# Nanobody mutations against a bacterial 6-carboxytetrahydropterin synthase

One glutamate, held out on a loop beside a largely greasy helical surface, gives this binding site its character. It offers a negative charge to any binder that can reach it, while the helices next to it ask for something quite different. The target is 6-carboxy-5,6,7,8-tetrahydropterin synthase from a member of the Planctomycetota, and the sequence shown may be one domain of it. The binder is a nanobody, a single antibody domain that makes most of its contacts through three loops, CDR1 to CDR3.

Everything below, structures and effects alike, was computed from a structural model; the effects are likely, but none has been checked by experiment.

Target sequence: MLVVVYQLSVKTSFSAAHALVLSGKREQVHGHDWHLTVLVEGAVLDEDGLLCDFHALESLVDRIVAPFRNADLNAAEAFSGRNPSAENVVEFIGRALVLELPAEIRLARISVTEAPGCVAHWIPDHADERIIP

Starting nanobody: QVQLVESGGGLVQAGGSLRLSCAASGYTDSISIMGWYRQAPGKERELVAGISSIFDRTYYADSVKGRFTISRDNAKNTVYLQMNSLKPEDTAVYYCAAQRFSSTSPSYWGQGTQVTVSS

Predicted structure:
Amino acid sequence: MLVVVYQLSVKTSFSAAHALVLSGKREQVHGHDWHLTVLVEGAVLDEDGLLCDFHALESLVDRIVAPFRNADLNAAEAFSGRNPSAENVVEFIGRALVLELPAEIRLARISVTEAPGCVAHWIPDHADERIIP
Amino acid sequence: QVQLVESGGGLVQAGGSLRLSCAASGYTDSISIMGWYRQAPGKERELVAGISSIFDRTYYADSVKGRFTISRDNAKNTVYLQMNSLKPEDTAVYYCAAQRFSSTSPSYWGQGTQVTVSS
């Protein structure tokens, strides 16, 4: 398999609160600064030598996380019926990215840092990619 | 908060073409994907085509690939579905739909427009 891969990353952060339900008990709501790293990759550059426009990628990420900024994630539509754990948060953002990225570009990994030294990663399985409902 | 208005449906002979339009108004910055669904009598509503808001990624049902083309005019907040080589099985009510970035399914629907393809 021949793969010549360029990778681009963008980082952003957002402040959001959550409370997890653990063993049937809801924890007290607490806030975090969430640090997001999006890693995309592809083999084909455009005629200007770009894999993709960083501004467009940043805009996409910003629009996906906008509902979470300064919000209680337990009240967010995205986490209805699920704990807004770091794993569920990073997976939601990752799946939204996969739907929007150009076909020539794949999401390699997305990572969220909830606290120093605590990082959740989501690595998509592109063989299992869904068509929008 | 977002309103969708379809137009362009009608009666056409098999092999003919139609162009559907869907104009969006309201708070459209929240919309990640706009597209078209259709529902024939006695069948479930199905995705026909969709287009994403930032990179214009397109999606098509297998049954319409090569015949239908979705496109967007950002200046008019309008999405188009060009339907060529129409078949009687394309007969359905076609609905414009829009999905927010915060959701995994469409949040807004148009009223629907009838497309009838006669043999």

Residues are numbered sequentially along each chain as shown, so the nanobody numbers do not follow an antibody scheme.

The loop glutamate is the target's Glu77. In the starting model, the nanobody's Arg100 formed a salt bridge with it, and Ser102 and Ser103 hydrogen-bonded to it. The neighboring helices supplied Ala56, Leu57, Leu60, Ile64 and Leu99, with charged Arg63 and Glu100 among them. CDR2 covered much of this surface: Ile54 and Phe55 lay against its nonpolar side chains, while Arg57 and Tyr59 hydrogen-bonded to the target's backbone. Phe101 of CDR3 settled between Leu60, Arg63, Ile64 and Glu100. Each mutant below was compared with the running best at that point.

## Ile54Arg + Ser105Asn

The first mutant changed two loops of the nanobody. Ile54, in CDR2, packed against the target's Ala56, Leu60 and Arg63. Ser105, in CDR3, only grazed Pro133.

The pair was predicted to destabilize the complex severely, and the starting design remained the running best. Neither new side chain could be placed reliably in the model. A likely contributor was Arg54, which put a positive charge near the target's own Arg63 and replaced a nonpolar side chain that had suited Ala56 and Leu60. Because the mutations came together, the share owed to Asn105 is unknown.

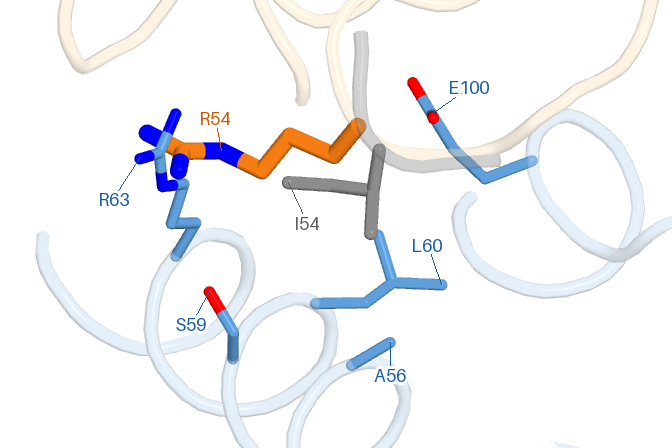
Ile54Arg laid onto the earlier design's pose, with the old side chain in gray, the new one in orange and the target's Ala56, Ser59, Leu60, Arg63 and Glu100 in blue. Each close-up shows one of several predicted models, with close polar atoms joined by dashes; the description keeps to bonds found in a majority of the models.

## Ser107Lys

Ser107 sits late in CDR3, where it made only slight contact with the target's Glu77. Lysine is longer and positively charged, so on charge alone it could pair with that glutamate.

Computed binding went down, and the mutation was not kept. The model gave Lys107 no dependable position, so there was no sign that the possible charge pairing had formed. The contacts do not explain the loss any further.

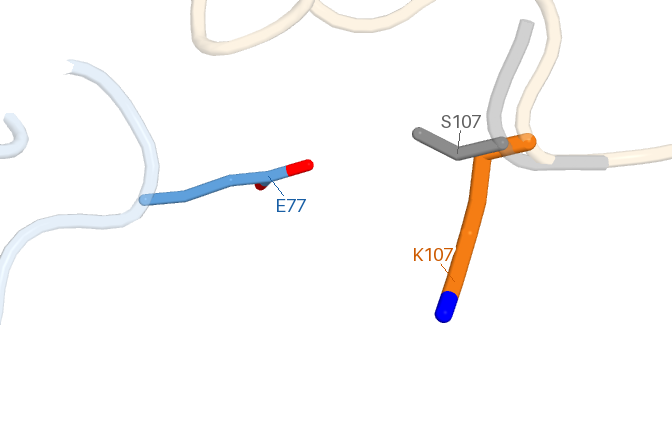
Ser107Lys beside the target's Glu77.

## Gln99Lys

Gln99 lies near the start of CDR3. Its polar side chain touched the target's Leu99 and Pro133 only lightly. This mutation also introduced a lysine, but next to a nonpolar leucine rather than an acid.

This mutant came out ahead in the prediction and became the running best. Lys99 packed more fully against the target's Leu99, probably through the nonpolar stretch of its long side chain. The gain had a visible cost, since the hydrogen bonds from Ser102 and Ser103 to Glu77 were no longer present in the model.

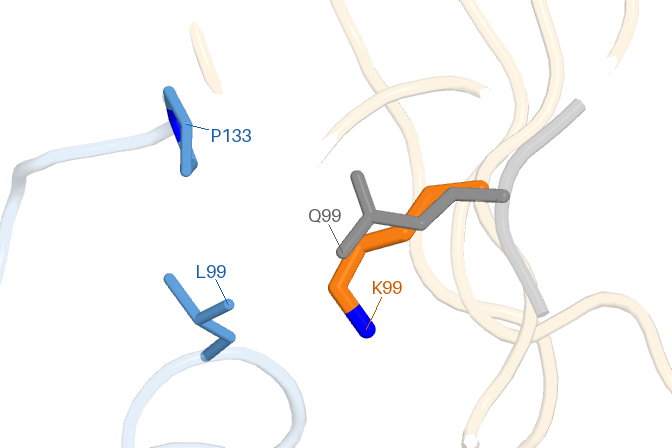
Gln99Lys with the target's Leu99 and Pro133.

## Phe101Tyr

Phe101, in the middle of CDR3, packed against the target's Leu60, Arg63, Ile64 and Glu100. Tyrosine keeps the aromatic ring and adds a polar hydroxyl group.

The change was predicted to boost binding, and it was carried forward. Tyr101 still packed against Arg63, Ile64 and Glu100, though no longer against Leu60. Elsewhere, Ser102 regained its hydrogen bond to Glu77, while the backbone of Asp29 lost one to Arg63. A plausible reading is that a ring with a polar edge suits a pocket that mixes a greasy isoleucine with two charged residues.

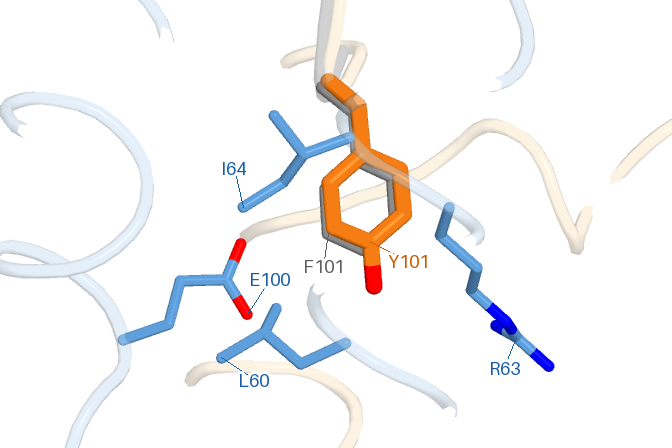
Phe101Tyr among the target's Leu60, Arg63, Ile64 and Glu100.

## Tyr59Ser + Tyr101Trp

Two tyrosines of the running best were replaced here. The side chain of Tyr59, in CDR2, hydrogen-bonded to the backbone of the target's Leu99 and packed against Arg130 and Ile132. Tyr101 was the CDR3 residue just described, resting on Arg63, Ile64 and Glu100.

The double mutant was predicted to bind far worse and was dropped. Ser59 was left with only a contact to the target's Ile131. Trp101, by contrast, packed well, touching Leu60 as well as Arg63, Ile64 and Glu100. Ser32 lost its hydrogen bond to Glu100, and Ile54 lost contact with Ser59 and Arg63. The small serine probably gave up much of what Tyr59 had supplied, but this mutant alone cannot divide the blame between the two positions.

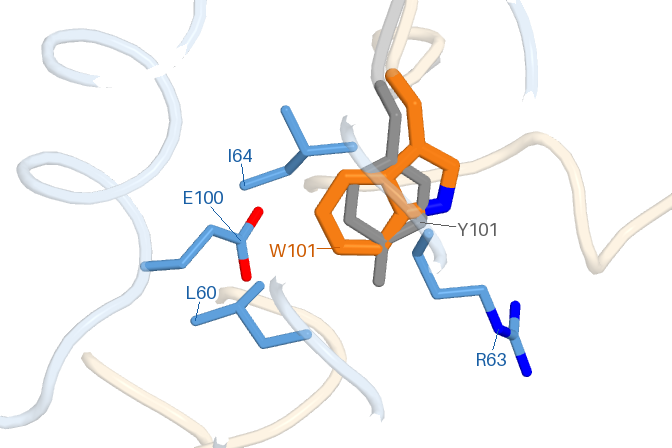
Tyr101Trp with the target's Leu60, Arg63, Ile64 and Glu100.

## Pro106Val

Pro106 is a CDR3 residue that had no steady contact with the target. Valine is also nonpolar, but it lacks proline's rigid ring.

Computed binding was essentially unchanged, and the running best stayed in place. Val106 made no steady contact either, which fits the flat result. Ser103 did recover a hydrogen bond to Glu77 in this model, with no clear benefit to the prediction.

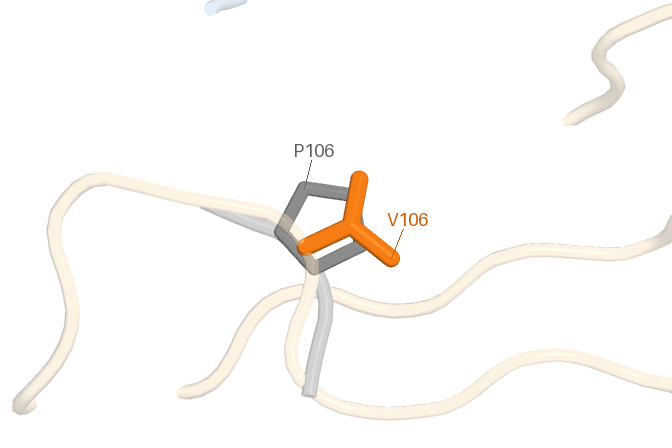
Pro106Val, where no target residue lies close enough to be drawn.

## Tyr101Ile

This mutation returned to Tyr101, which packed against the target's Arg63, Ile64 and Glu100. Isoleucine is nonpolar like much of the surrounding surface, but it has neither an aromatic ring nor a hydroxyl group.

The mutant came out far behind in the prediction, so Tyr101 was retained. The model could not settle on a position for Ile101. The loss of both the ring and its polar group is the likeliest cause, given the charged residues on either side.

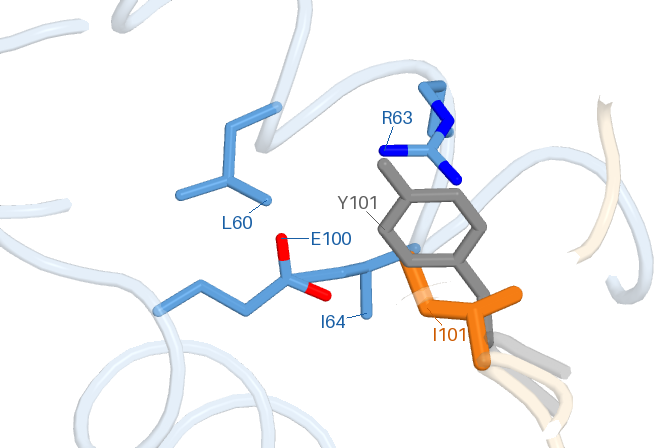
Tyr101Ile with the target's Leu60, Arg63, Ile64 and Glu100.

## Phe55Ile

Phe55, at the tip of CDR2, packed against the target's Ala56, Leu57, Leu60, Leu101 and Pro102. Isoleucine would keep the position nonpolar while replacing a broad, flat ring with a smaller branched chain.

The swap was predicted to destabilize the complex strongly, and it was rejected. Ile55 had no well-defined placement in the model. Since both side chains are greasy, the likely deficit was the size and aromatic surface of the ring rather than a loss of nonpolar character.

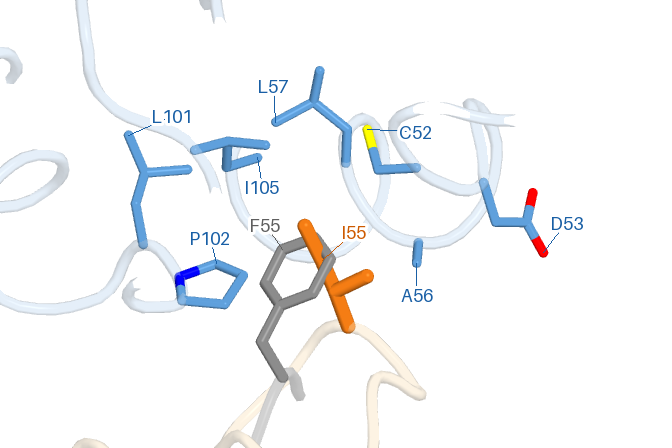
Phe55Ile with the target's Cys52, Asp53, Ala56, Leu57, Leu101, Pro102 and Ile105.

## Ser103Arg

Ser103, in CDR3, was in only light contact with the target's Glu77 and Phe92. Arginine would bring a long, positively charged side chain to the loop glutamate.

Despite that apparent match, the mutant was predicted to bind much worse, and Ser103 stayed. Arg103 did pack against Glu77 and form a salt bridge with it. That acid was already paired with the nanobody's Arg100, so a second positive charge may have added little. This does not account for the size of the drop, which the contacts leave unexplained.

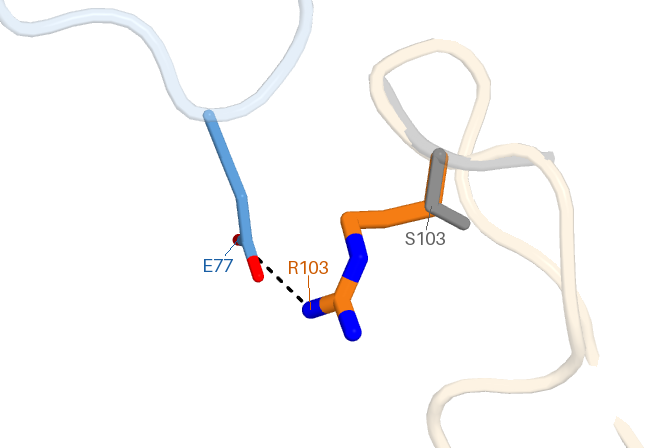
Ser103Arg beside the target's Glu77.

## Phe55Met + Ser102Tyr

This mutant paired a second replacement of Phe55 with a change in CDR3. Phe55 still lay against the target's Ala56, Leu57, Leu60, Leu101 and Pro102. Ser102 packed against Pro67 and hydrogen-bonded to Glu77.

Computed binding went down sharply, and neither mutation was kept. The whole nanobody shifted on the target. Met55 kept Leu60 and touched Glu100, with its backbone hydrogen-bonding to the latter, but it lost the rest of Phe55's nonpolar surroundings. Tyr102 moved to Arg82, Glu91 and Phe92 and hydrogen-bonded to the backbone of Asn88. Replacing a small serine with a bulky tyrosine may have helped to force the shift, although the two mutations cannot be separated here.

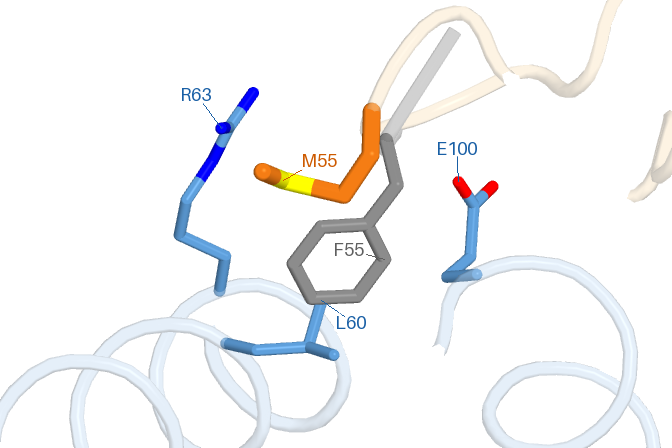
Phe55Met, with the old binder laid onto the new pose, and the target's Leu60, Arg63 and Glu100.

## Tyr59Ile

Tyr59 was changed on its own this time. Its side chain hydrogen-bonded to the backbone of the target's Leu99, and its ring packed against Arg130 and Ile132. Isoleucine could still offer a nonpolar surface, but no hydrogen bond.

The mutant came out behind in the prediction, and Tyr59 remained. Ile59 kept its contact with Ile132 but lost both Arg130 and the link to Leu99. Arg57 gained a contact with Glu100, which evidently did not compensate. The missing polar group is a reasonable explanation.

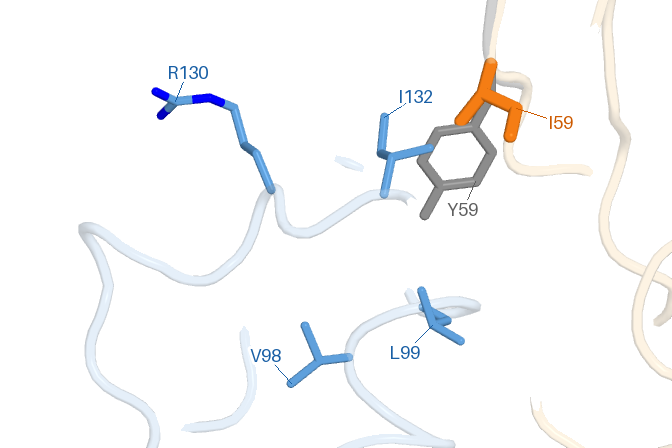
Tyr59Ile with the target's Val98, Leu99, Arg130 and Ile132.

## Arg57His

Arg57, in CDR2, hydrogen-bonded through its side chain to the backbone of the target's Leu101 and packed against Pro102 and Ala103. Histidine is shorter and, near neutral pH, mostly uncharged.

Binding was predicted to be worse, so the arginine was kept. His57 still touched Ala103 and formed a new hydrogen bond to Arg130, but its contacts with Leu101 and Pro102 were gone. Ser102 also lost its bond to Glu77. The shorter side chain probably could not cover the same stretch of the target.

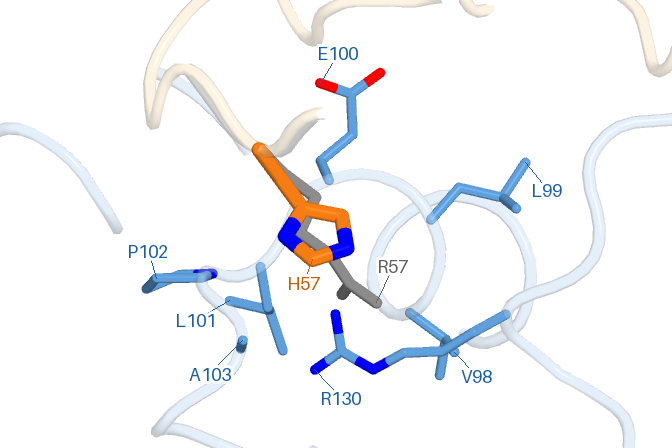
Arg57His with the target's Val98, Leu99, Glu100, Leu101, Pro102, Ala103 and Arg130.

## Asp29Trp

Asp29, in CDR1, formed a salt bridge with the target's Arg63. Tryptophan exchanged that negative charge for a large aromatic side chain.

The mutation was predicted to diminish binding and was not adopted. Trp29 packed against Arg63 and Ala66, and its backbone hydrogen-bonded to Arg63. The bond between Ser102 and Glu77 disappeared. Losing the opposite charge beside Arg63 is the simplest explanation, since contact with that residue was otherwise maintained.

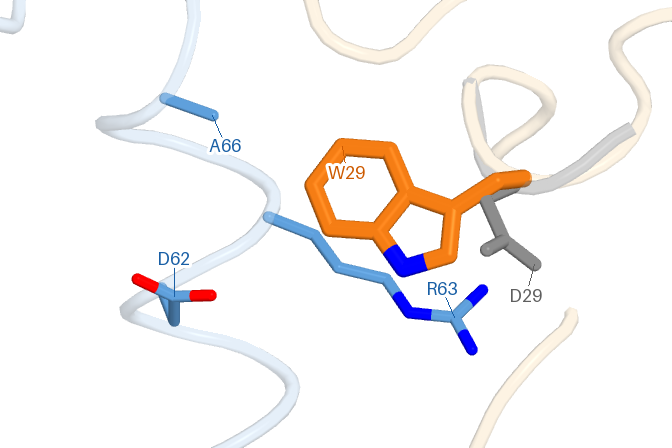
Asp29Trp with the target's Asp62, Arg63 and Ala66.

## Ser52Gly + Thr104Leu

One mutation here removed a side chain and the other enlarged one. Ser52, in CDR2, packed against the target's Glu100. Thr104, in CDR3, made only slight contact with Phe92 and Pro133.

Together they were predicted to stabilize the complex, and the double mutant became the running best. Leu104 now packed against Phe92, Arg95 and Ala96. Gly52 barely met Glu100, but neighboring Ser53 hydrogen-bonded to that glutamate through both its backbone and its side chain, and Arg57 packed against it. In exchange, Asp29 lost its salt bridge with Arg63, and Ser32 lost its bond to Glu100. Leucine's larger nonpolar surface probably helped beside Phe92 and Ala96, but no mutant separated its effect from that of Gly52.

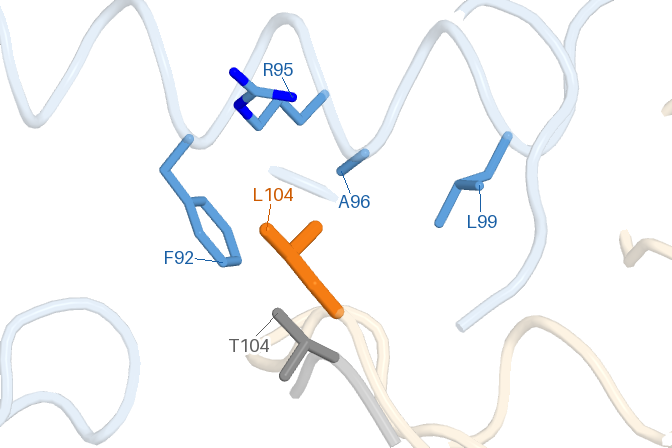
Thr104Leu with the target's Phe92, Arg95, Ala96 and Leu99.

## Arg57Tyr

In the new running best, Arg57 packed against the target's Glu100, Leu101, Pro102 and Ala103, and its side chain hydrogen-bonded to the backbone of Leu101. Tyrosine can also form hydrogen bonds, but it carries no positive charge.

The mutant was predicted to bind far worse, and Arg57 was kept. Tyr57 found no reliable position in the model. As with histidine, the likely loss was arginine's combination of length and charge, here close to Glu100.

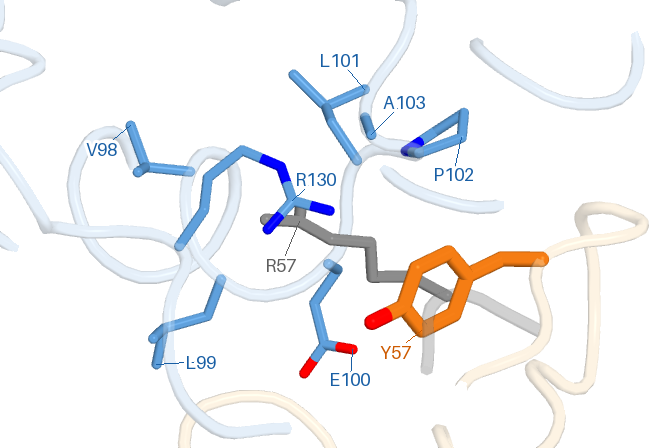
Arg57Tyr with the target's Val98, Leu99, Glu100, Leu101, Pro102, Ala103 and Arg130.

## Ile54Thr

Ile54 again packed against the target's Ala56, Leu60 and Arg63. Threonine is smaller and partly polar, though it is still branched and uncharged.

The prediction showed no meaningful change, and Ile54 stayed in the running best. Thr54 held on to Ala56 and Leu60 but lost Arg63, while its backbone gained a hydrogen bond to Glu100. That exchange may explain the near balance.

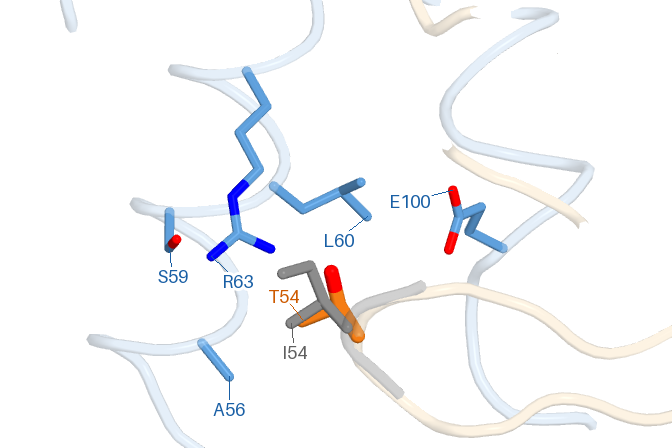
Ile54Thr with the target's Ala56, Ser59, Leu60, Arg63 and Glu100.

## Tyr101Val

Tyr101 now packed against the target's Arg63 and Ile64. Valine, like isoleucine, is nonpolar and lacks both the ring and the hydroxyl group.

Computed binding went down, and Tyr101 was retained. Val101 kept Arg63 and Ile64 and added Pro67, while the backbone of Ile31 gained a hydrogen bond to Arg63. Contacts alone would not have suggested a loss, but the missing aromatic and polar character fits the outcome, as it did for isoleucine.

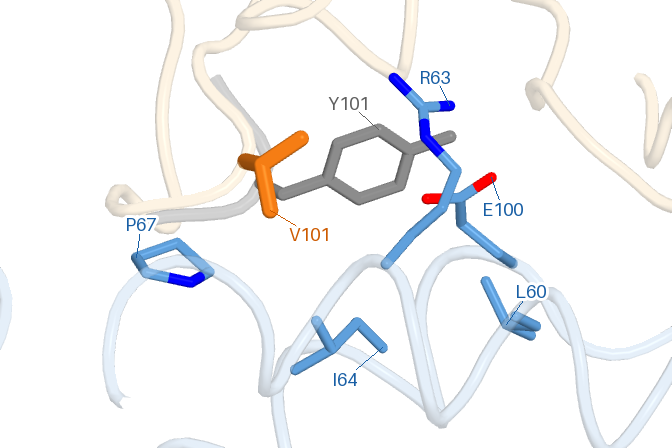
Tyr101Val with the target's Leu60, Arg63, Ile64, Pro67 and Glu100.

## The overall best design

The best design was the Ser52Gly + Thr104Leu mutant, which also carried Gln99Lys and Phe101Tyr. It was predicted to bind far better than the starting nanobody, and its modelled interface was well defined.

Final nanobody: QVQLVESGGGLVQAGGSLRLSCAASGYTDSISIMGWYRQAPGKERELVAGIGSIFDRTYYADSVKGRFTISRDNAKNTVYLQMNSLKPEDTAVYYCAAKRYSSLSPSYWGQGTQVTVSS

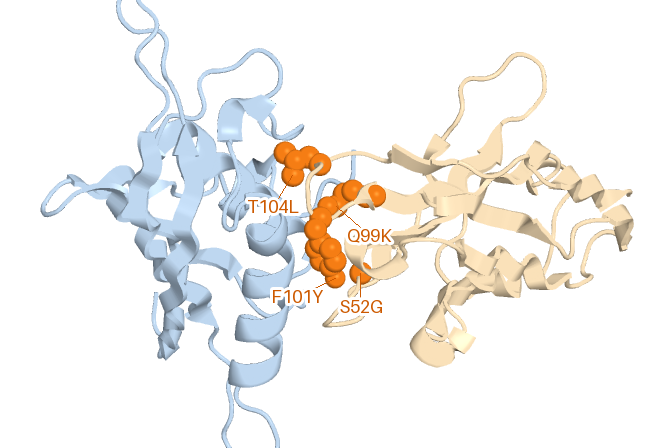
The whole final complex, with the target in pale blue, the binder in pale orange and the side chains that differ from the start as orange spheres.

## What this target wants from a binder

The predictions favor a nanobody that covers the greasy helical surface with well-chosen bulk and meets the backbone and charged residues around it with specific polar groups. In CDR2, position 55 calls for phenylalanine: isoleucine failed alone, and methionine failed in a pair. Position 54 accepts isoleucine or threonine about equally, whereas arginine appeared only in a poor double mutant. Position 57 needs arginine's length and charge to reach along Leu101, Pro102 and Ala103. Position 59 needs tyrosine, which combines a ring with a hydrogen bond to the backbone of Leu99.

In CDR3, position 101 favors tyrosine. Phenylalanine was predicted to be weaker, the small aliphatic residues did worse than tyrosine, and tryptophan was seen only alongside the loss of Tyr59. Lysine suits position 99, where it can lie along the target's Leu99. Leucine at position 104 looks promising against Phe92 and Ala96, though its benefit remains tied to glycine at position 52.

For Glu77, the final model relies on Arg100 and Ser102, neither of which was tested by a change of its own. Extra positive charge nearby is best avoided, since arginine at 103 and lysine at 107 were both predicted to weaken binding. Tryptophan at 29 is also disfavored, although the salt bridge it removed was absent from the final model too. Position 106 appears free to vary, at least between proline and valine. The broader lesson is that a new contact, even a salt bridge, does not guarantee a better prediction.